User: The target is a DUF4258 domain-containing protein from Hyphomicrobiales.

Target sequence: MTSIATFTYTFHAEVMLQEREIARAWVEQAILQPDAIEQDPKHADRLRAFRAVPERDGRVLRVVYVRSDTAYRVITLFLDRGRRR

Starting minibinder sequence: SEEEKERALDILADVAEAHDEGEKIDEDQAEELFRLLVHLSAEAGEPYPALVWFYYLMKENLGYNDEDFEEVVENLSDEDKEFLKEFIKEMQ

Co-folded model of the target and the binder:
């Protein structure tokens, strides 16, 4: 039996998802196949996922979320505006 | 800077959860986040979506007006202050 990942979003995160330049798929991909993951030292239950977004010239998308089993709650997200060289 | 982005993300996560739970947002914390978002947006040359969201949140939930925002950033660089003035004009 295959578990299906489910994603919920804070109100803030939902507004960020309405941003035309940040696709929901990129956020979910950053969580499921990150380039890096860090635990928040101030909040043990929060994780930070980092993934370069090819559609944005490799700019790094940062996602803060909490995981319970296969349920993921996206708290906020941030796409770097600086160039990677 | 990378440190500024990390600090902004930390505070933004706290604010997003507090807002979602209906809790009061600490004004000192809110002002720090606002300064970071203005500075980061000025560095980028365009407003981050988080700045737009937080600008309206501070107006609606914390009662800030545009003069208050100019006071919040008064000790930032001239470039940051000019960015905020243009940002406010565009939001009107």
């Amino acid at each position: 039996m295959t578990s299906i990942a489910t994603f919920t979003y804070t109100f803030h995160a939902e507004v960020m998802l309405q941003e035309r330049e940040i696709a929901r798929a990129w956020v979910e991909q950053a969580i499921l196949q990150p380039d890096a993951i860090e635990q928040d030292p101030k909040h043990a239950d929060r994780l930070r996922a980092f993934r370069a977004v090819p559609e944005r010239d490799g700019r790094v998308l940062r996602v803060v979320y909490v995981r319970s089993d296969t349920a993921y709650r996206v708290i906020t997200l941030f796409l770097d505006r600086g160039r990677r060289r | 800077s990378e440190e500024e982005k990390e600090r902004a993300l930390d505070i933004l996560a706290d604010v997003a959860e507090a807002h979602d739970e209906g809790e009061k947002i600490d004004e000192d914390q809110a002002e720090e986040l606002f300064r970071l978002l203005v500075h980061l947006s000025a560095e980028a040359g365009e407003p981050y979506p988080a700045l737009v969201w937080f600008y309206y949140l501070m107006k609606e939930n914390l009662g800030y007006n545009d003069e208050d925002f100019e006071e919040v950033v008064e000790n930032l660089s001239d470039e940051d202050k000019e960015f905020l003035k243009e940002f406010i004009k565009e939001m009107q």

Expert: All structures and outcomes here are computed predictions, with no experimental confirmation.

User: Does the binder mutant Leu9Tyr with Tyr48Ser leave binding intact?

Expert: No, it greatly impairs predicted binding. In the starting binder, Leu9 in helix 1 rests against target Arg62 and Val64, while loop residue Tyr48 contacts target Phe78 and Arg81, hydrogen-bonding to the latter's backbone. The mutant has no reliable placement. Crowding at 9 or losing the ring at 48 could be responsible.

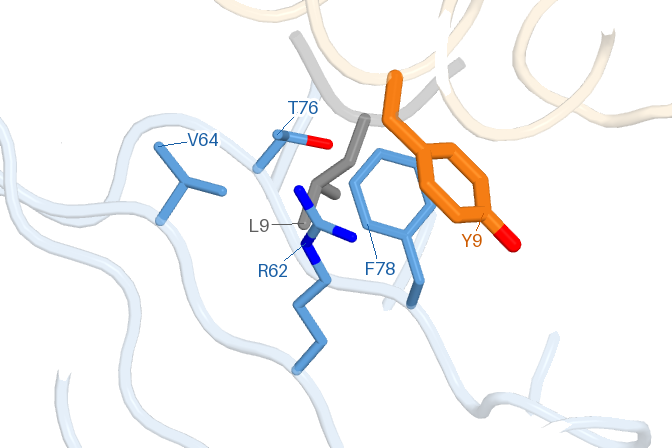
Leu9Tyr is shown near target Arg62, Val64 and Phe78, with the old side chain gray, the new one orange and target residues blue. Dashes in these pictures mark polar contacts in a single prediction; the text follows the consensus of the predictions, so the two can differ.

User: What would you expect from Glu17Arg with Tyr48Asn?

Expert: Expect much weaker binding. Binder Glu17 in helix 1 forms salt bridges with target Arg46 and Arg73 and touches Ile75. The new contacts are uncertain, but arginine would probably repel both salt-bridge partners, while asparagine removes the ring beside target Phe78.

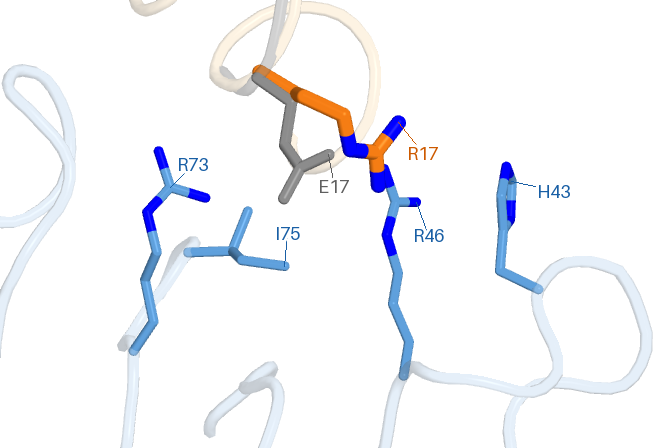
Glu17Arg is overlaid on the earlier pose beside target Arg46, Arg73 and Ile75.

User: How does Leu12Glu with Asp20Leu stack up against the best design so far?

Expert: Far behind it in predicted binding. In binder helix 1, Leu12 meets target His12 and Thr76, and Asp20 touches target Thr10, hydrogen-bonds to the Phe11 backbone and pairs with Arg73. The mutant cannot be placed confidently. It may bury a charge at 12 while losing polar bonds at 20.

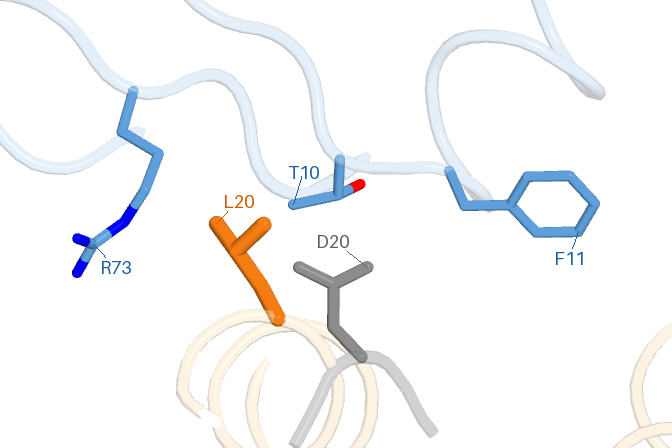
Asp20Leu appears with target Thr10, Phe11 and Arg73.

User: Is binding worse or better with Tyr48Trp and Glu70Met?

Expert: Neither; predicted binding is about unchanged, so the starting design stays. Binder Trp48 keeps target Phe78 but loses Arg81, suggesting that the backbone hydrogen bond is dispensable. Position 70, in helix 4, has no steady contact either way. Elsewhere, binder Ala13 gains packing against target Arg46, while binder Lys5 and Leu9 lose target Phe78 and Val64, respectively.

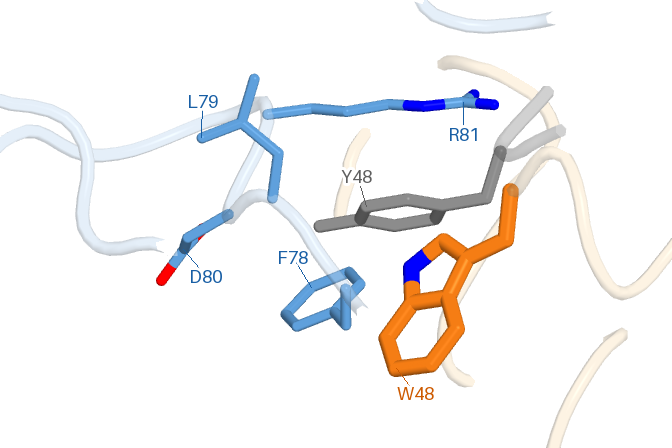
Tyr48Trp appears with target Phe78, Asp80 and Arg81.

User: Can I order Pro49Arg with Ala50Met without worrying about losing binding?

Expert: No, predicted binding drops sharply. In binder helix 3, Pro49 sits against target Met16 and Glu19, and Ala50 grazes that methionine. No dependable arrangement emerges for the mutant. Losing proline's compact, rigid ring may hurt, though its effect cannot be separated from Ala50Met.

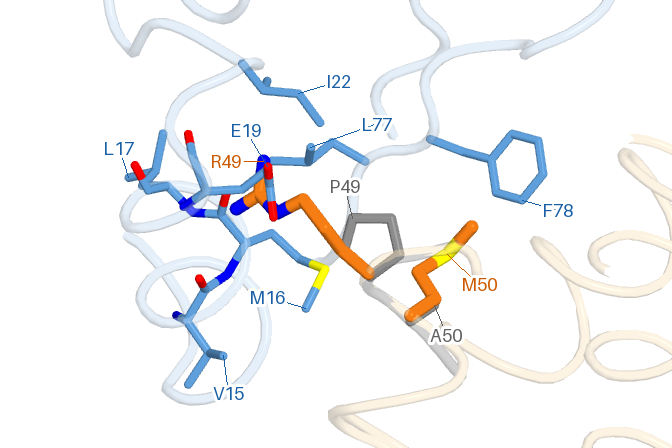
Pro49Arg and Ala50Met are overlaid on the earlier pose near target Met16, Glu19 and Phe78.

User: What, if anything, should Asp10Arg with Ala50Glu do to binding strength?

Expert: It is predicted to weaken it greatly. Binder Asp10 in helix 1 pairs with target Arg48, despite lying near Asp40. Arginine could turn that attraction into repulsion. With the mutant's position unresolved, the effect of glutamate at 50, near target Met16, remains unknown.

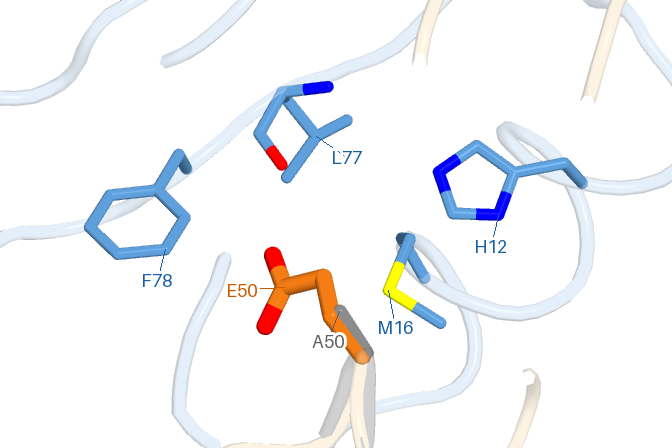
Ala50Glu is overlaid on the earlier pose near target His12, Met16 and Phe78.

User: Does Lys5Tyr with Glu6Tyr leave binding intact?

Expert: No, it impairs predicted binding. In binder helix 1, Lys5 forms a salt bridge with target Asp80 and lies against Phe78 and the like-charged Arg62, which binder Glu6 only brushes. The tyrosines' contacts are uncertain, but losing the salt bridge is a plausible cost.

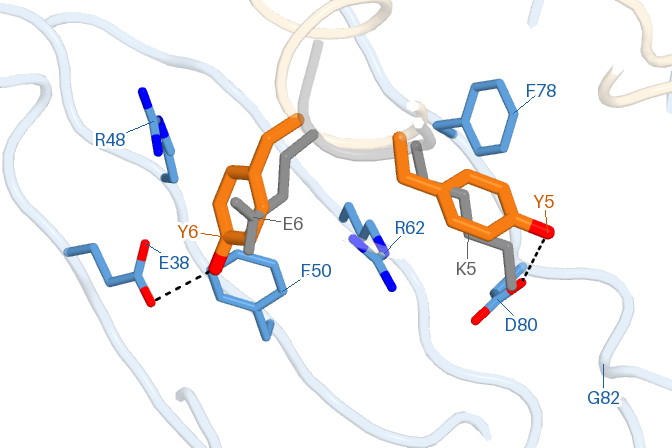
Lys5Tyr and Glu6Tyr appear with target Arg62, Phe78 and Asp80.

User: What would you expect if the binder carried Asp20Gly and Glu46Tyr?

Expert: Expect far weaker binding. Binder Asp20 pairs with target Arg73, and the binder's loop residue Glu46 pairs with target Arg81. The mutant has neither charge and no clear docking position. Glycine may also loosen helix 1.

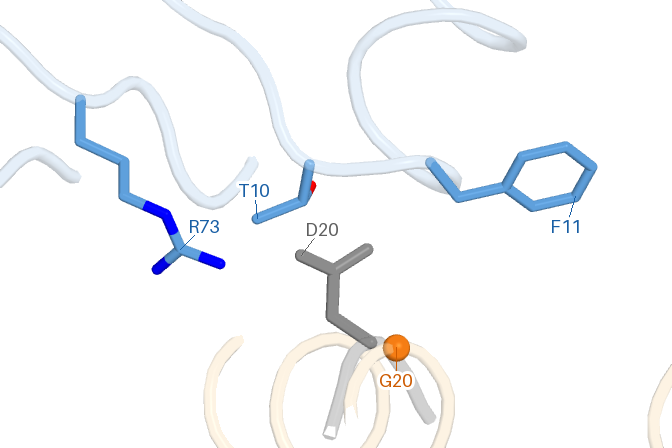
Asp20Gly is overlaid on the earlier pose beside target Thr10, Phe11 and Arg73.

User: How does Leu12Phe with Trp53Tyr compare with the best design so far?

Expert: Far behind it, by prediction. Binder Trp53 in helix 3 covers target His12, Val15 and Met16, and binder Leu12 meets the same histidine. The new geometry is unresolved, but a smaller ring at 53 and a bulkier residue at 12 might spoil this shared fit.

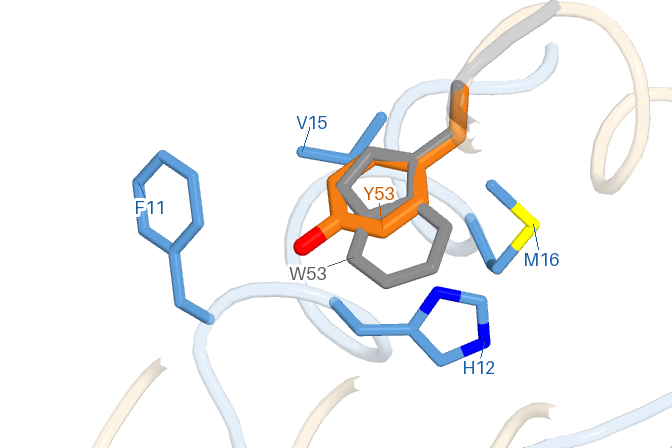
Trp53Tyr is overlaid on the earlier pose against target His12, Val15 and Met16.

User: Is binding worse or better with Asp10Tyr and Asp14Thr?

Expert: Much worse, as modelled. These helix 1 aspartates form salt bridges with target Arg48 and Arg46, respectively. The mutant finds no convincing placement, possibly because neutral side chains leave those arginines short of negative partners.

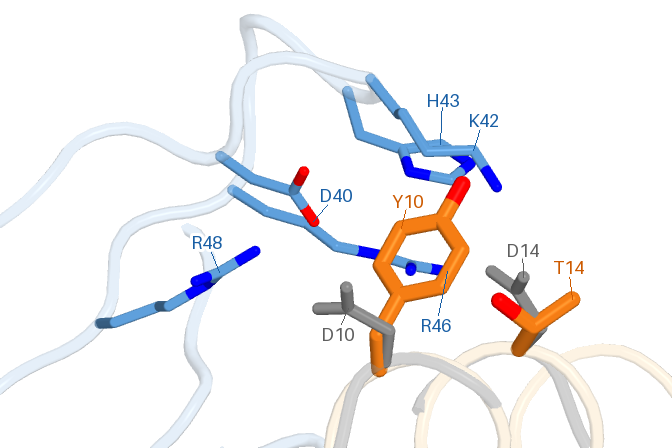
Asp10Tyr and Asp14Thr are overlaid on the earlier pose near target His43, Arg46 and Arg48.

User: Can I order Ala13Leu with Glu46Arg and expect to keep binding?

Expert: No, computed binding falls steeply. Binder Ala13 in helix 1 lightly touches target Arg46, Val64, Ile75 and Thr76, so leucine may not fit. Arginine at 46 could also repel target Arg81. No reliable mutant complex is available to distinguish these explanations.

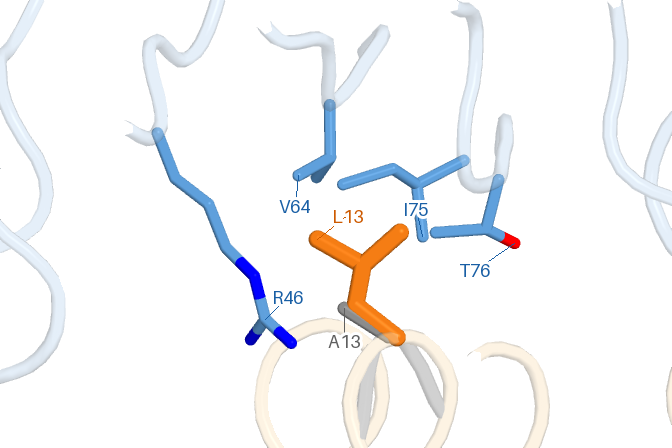
Ala13Leu is overlaid on the earlier pose among target Arg46, Val64, Ile75 and Thr76.

User: What would Lys5Glu with Ala50Val do to binding, if anything?

Expert: It is expected to weaken it severely. Glutamate at 5 would replace the salt bridge to target Asp80 with like charges. Valine at 50, near target Met16, suits a helix less well than alanine. Either could contribute, and the new contacts are uncertain.

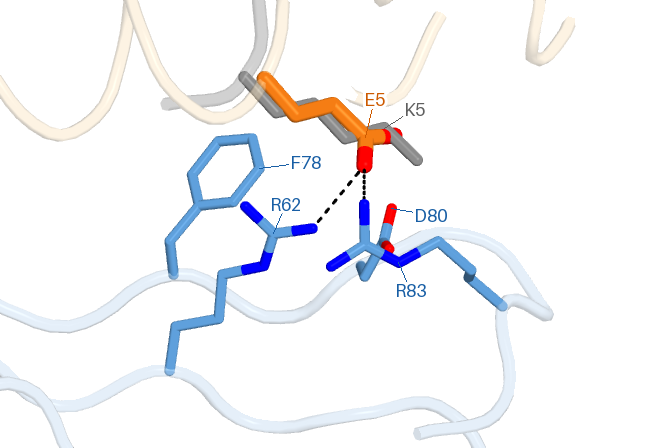
Lys5Glu appears with target Arg62, Phe78 and Asp80.

User: Does binding survive Arg7Tyr with Ala50Leu intact?

Expert: No, predicted binding suffers badly. Binder Arg7 in helix 1 lies near target Lys42, so removing its charge might seem helpful. Leucine at 50 may sit poorly by target Met16, but the mutant has no trustworthy pose and the old contacts do not explain the loss.

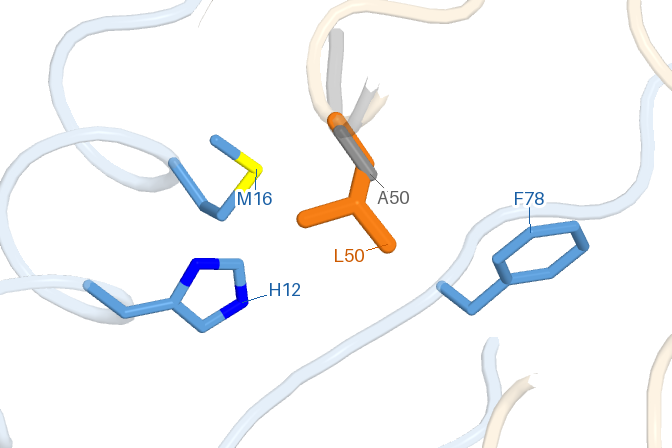
Ala50Leu is overlaid on the earlier pose near target His12, Met16 and Phe78.

User: What would you expect from Glu21Lys with Tyr56Arg?

Expert: Expect stronger binding, probably, and this becomes the best design so far. Neither position 21 in helix 1 nor 56 in helix 3 contacts the target steadily, before or after. The contacts therefore leave the gain unexplained, and both substitutions carry forward.

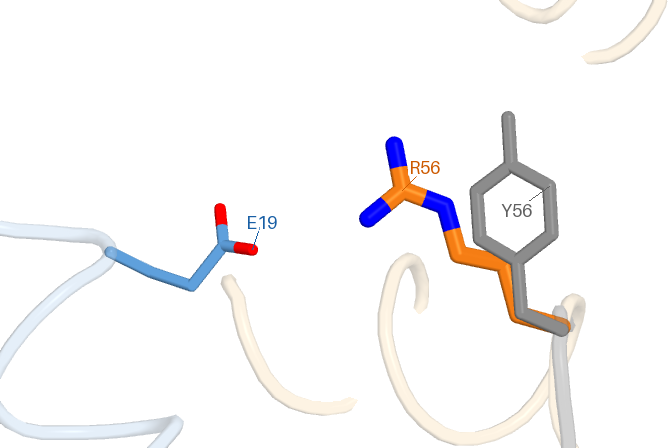
Tyr56Arg appears with target Glu19.

User: How does Tyr48Phe with Ala50Val stack up against that design?

Expert: Far behind it in predicted binding. Binder Tyr48 contacts target Phe78, Asp80 and Arg81 in that design, whereas the mutant cannot be positioned reliably. Phenylalanine keeps the ring, which casts suspicion on valine near target Met16, though neither substitution is isolated.

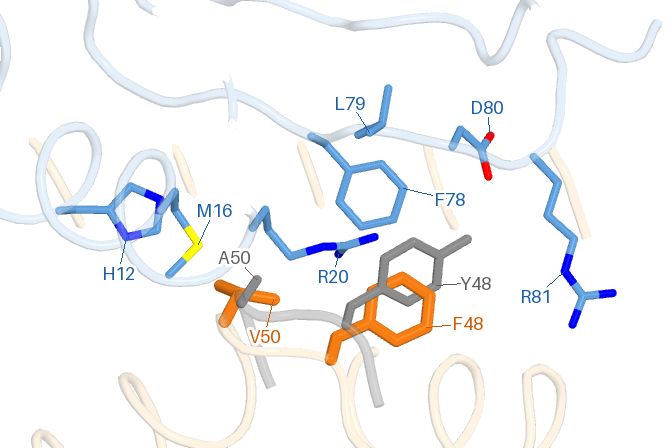
Tyr48Phe and Ala50Val appear with target Met16, Phe78 and Arg81.

User: Is binding worse or better with Ala13Gln and Glu46Trp?

Expert: Much worse, by prediction. Binder Ala13 now nestles against target Arg46 and Val64, where glutamine may be too large. Tryptophan at binder position 46 cannot keep the salt bridge to target Arg81. Where the new side chains settle is unclear.

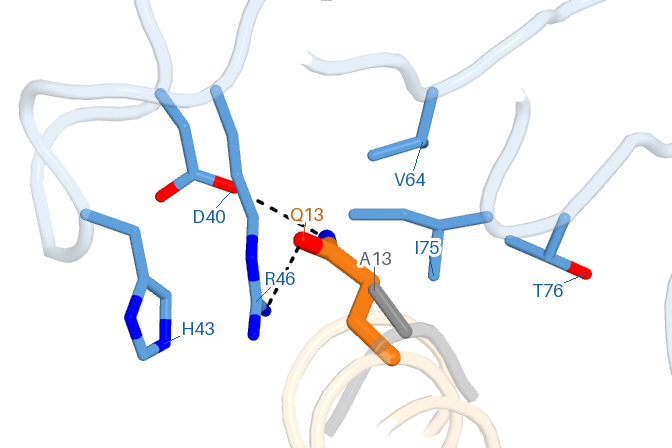
Ala13Gln appears among target Arg46, Val64, Ile75 and Thr76.

User: Can I order Glu4Leu with Phe54Leu without worrying about losing binding?

Expert: Yes, binding is predicted to improve, and both substitutions join the best design so far. Position 4 in helix 1 and position 54 in helix 3 make no lasting target contact in either form, so direct contacts offer no explanation.

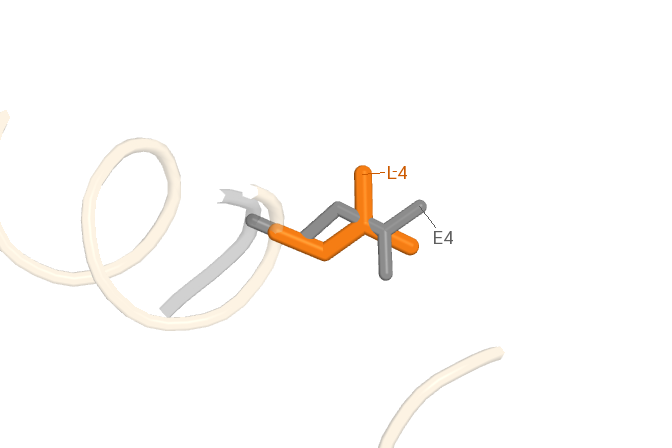
Glu4Leu is shown with no target residue close enough to draw.

User: What would you expect Tyr48Trp with Ala50Glu to do to binding strength?

Expert: It is predicted to strengthen it greatly, so both are kept. Where Ala50 only grazes target Met16, binder Glu50 lies against target Met16 and Phe78 and forms a salt bridge with Arg20. Binder Trp48 retains target Phe78 but gives up Asp80 and Arg81. Target Arg62 trades its contacts with binder Glu2 and Lys5 for salt bridges with binder Glu6 and Asp10, and binder His19 reaches target Phe11.

Glu50's new contacts may drive the gain, which would point to Asp10Arg as the problem in their earlier pairing. However, the backgrounds differ, and Trp48 may contribute too.

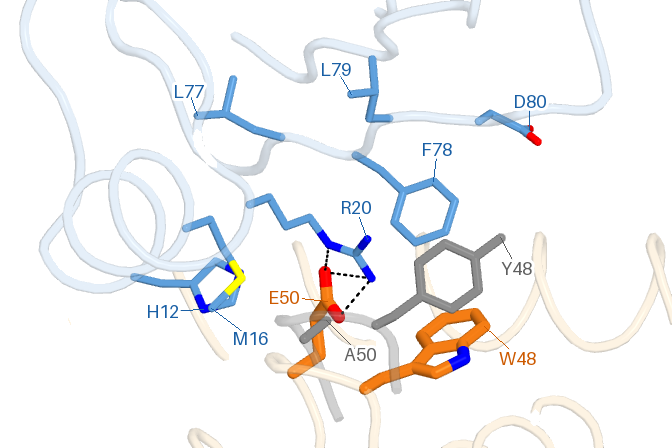
Tyr48Trp and Ala50Glu appear with target Met16, Arg20 and Phe78.

User: Which design is best overall?

Expert: The one carrying Glu4Leu, Glu21Lys, Tyr48Trp, Ala50Glu, Phe54Leu and Tyr56Arg. Its predicted binding is far better than the starting design's, and its interface is confidently modelled.

Its sequence is: SEELKERALDILADVAEAHDKGEKIDEDQAEELFRLLVHLSAEAGEPWPELVWLYRLMKENLGYNDEDFEEVVENLSDEDKEFLKEFIKEMQ

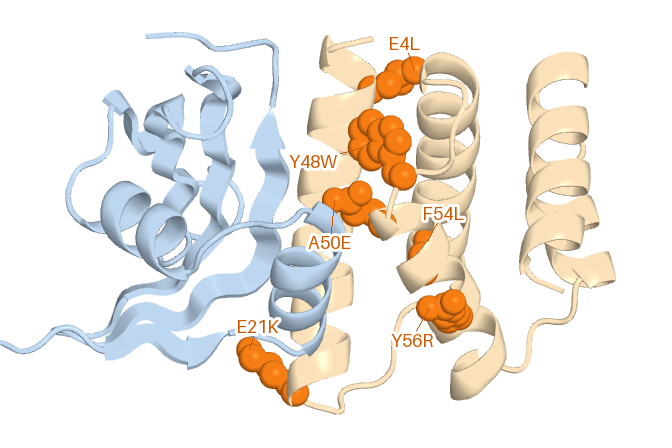
The whole final complex shows the target in pale blue and the binder in pale orange, with side chains that differ from the start as orange spheres.

User: What does this target want from a binder?

Expert: The predictions favor an acidic face on helix 1, with binder Glu6, Asp10, Asp14 and Glu17 meeting the target's Arg46, Arg48, Arg62 and Arg73 cluster. Binder Lys5 complements target Asp80, and binder Asp20 hydrogen-bonds to the target's Phe11 backbone. Between them, the favored residues are leucines at 9 and 12 for packing and a small alanine at 13.

They also favor an aromatic ring at binder position 48 against target Phe78, Pro49 and Trp53 against the target's helix, and a glutamate at 50 that can both pack and reach target Arg20.

They disfavor mutants that remove or reverse helix 1's paired charges, enlarge positions 9, 12 or 13, lose the ring at 48, replace Pro49 or Trp53, or put valine, leucine or methionine at 50. Because every mutant changes two residues, each single-position preference remains an inference.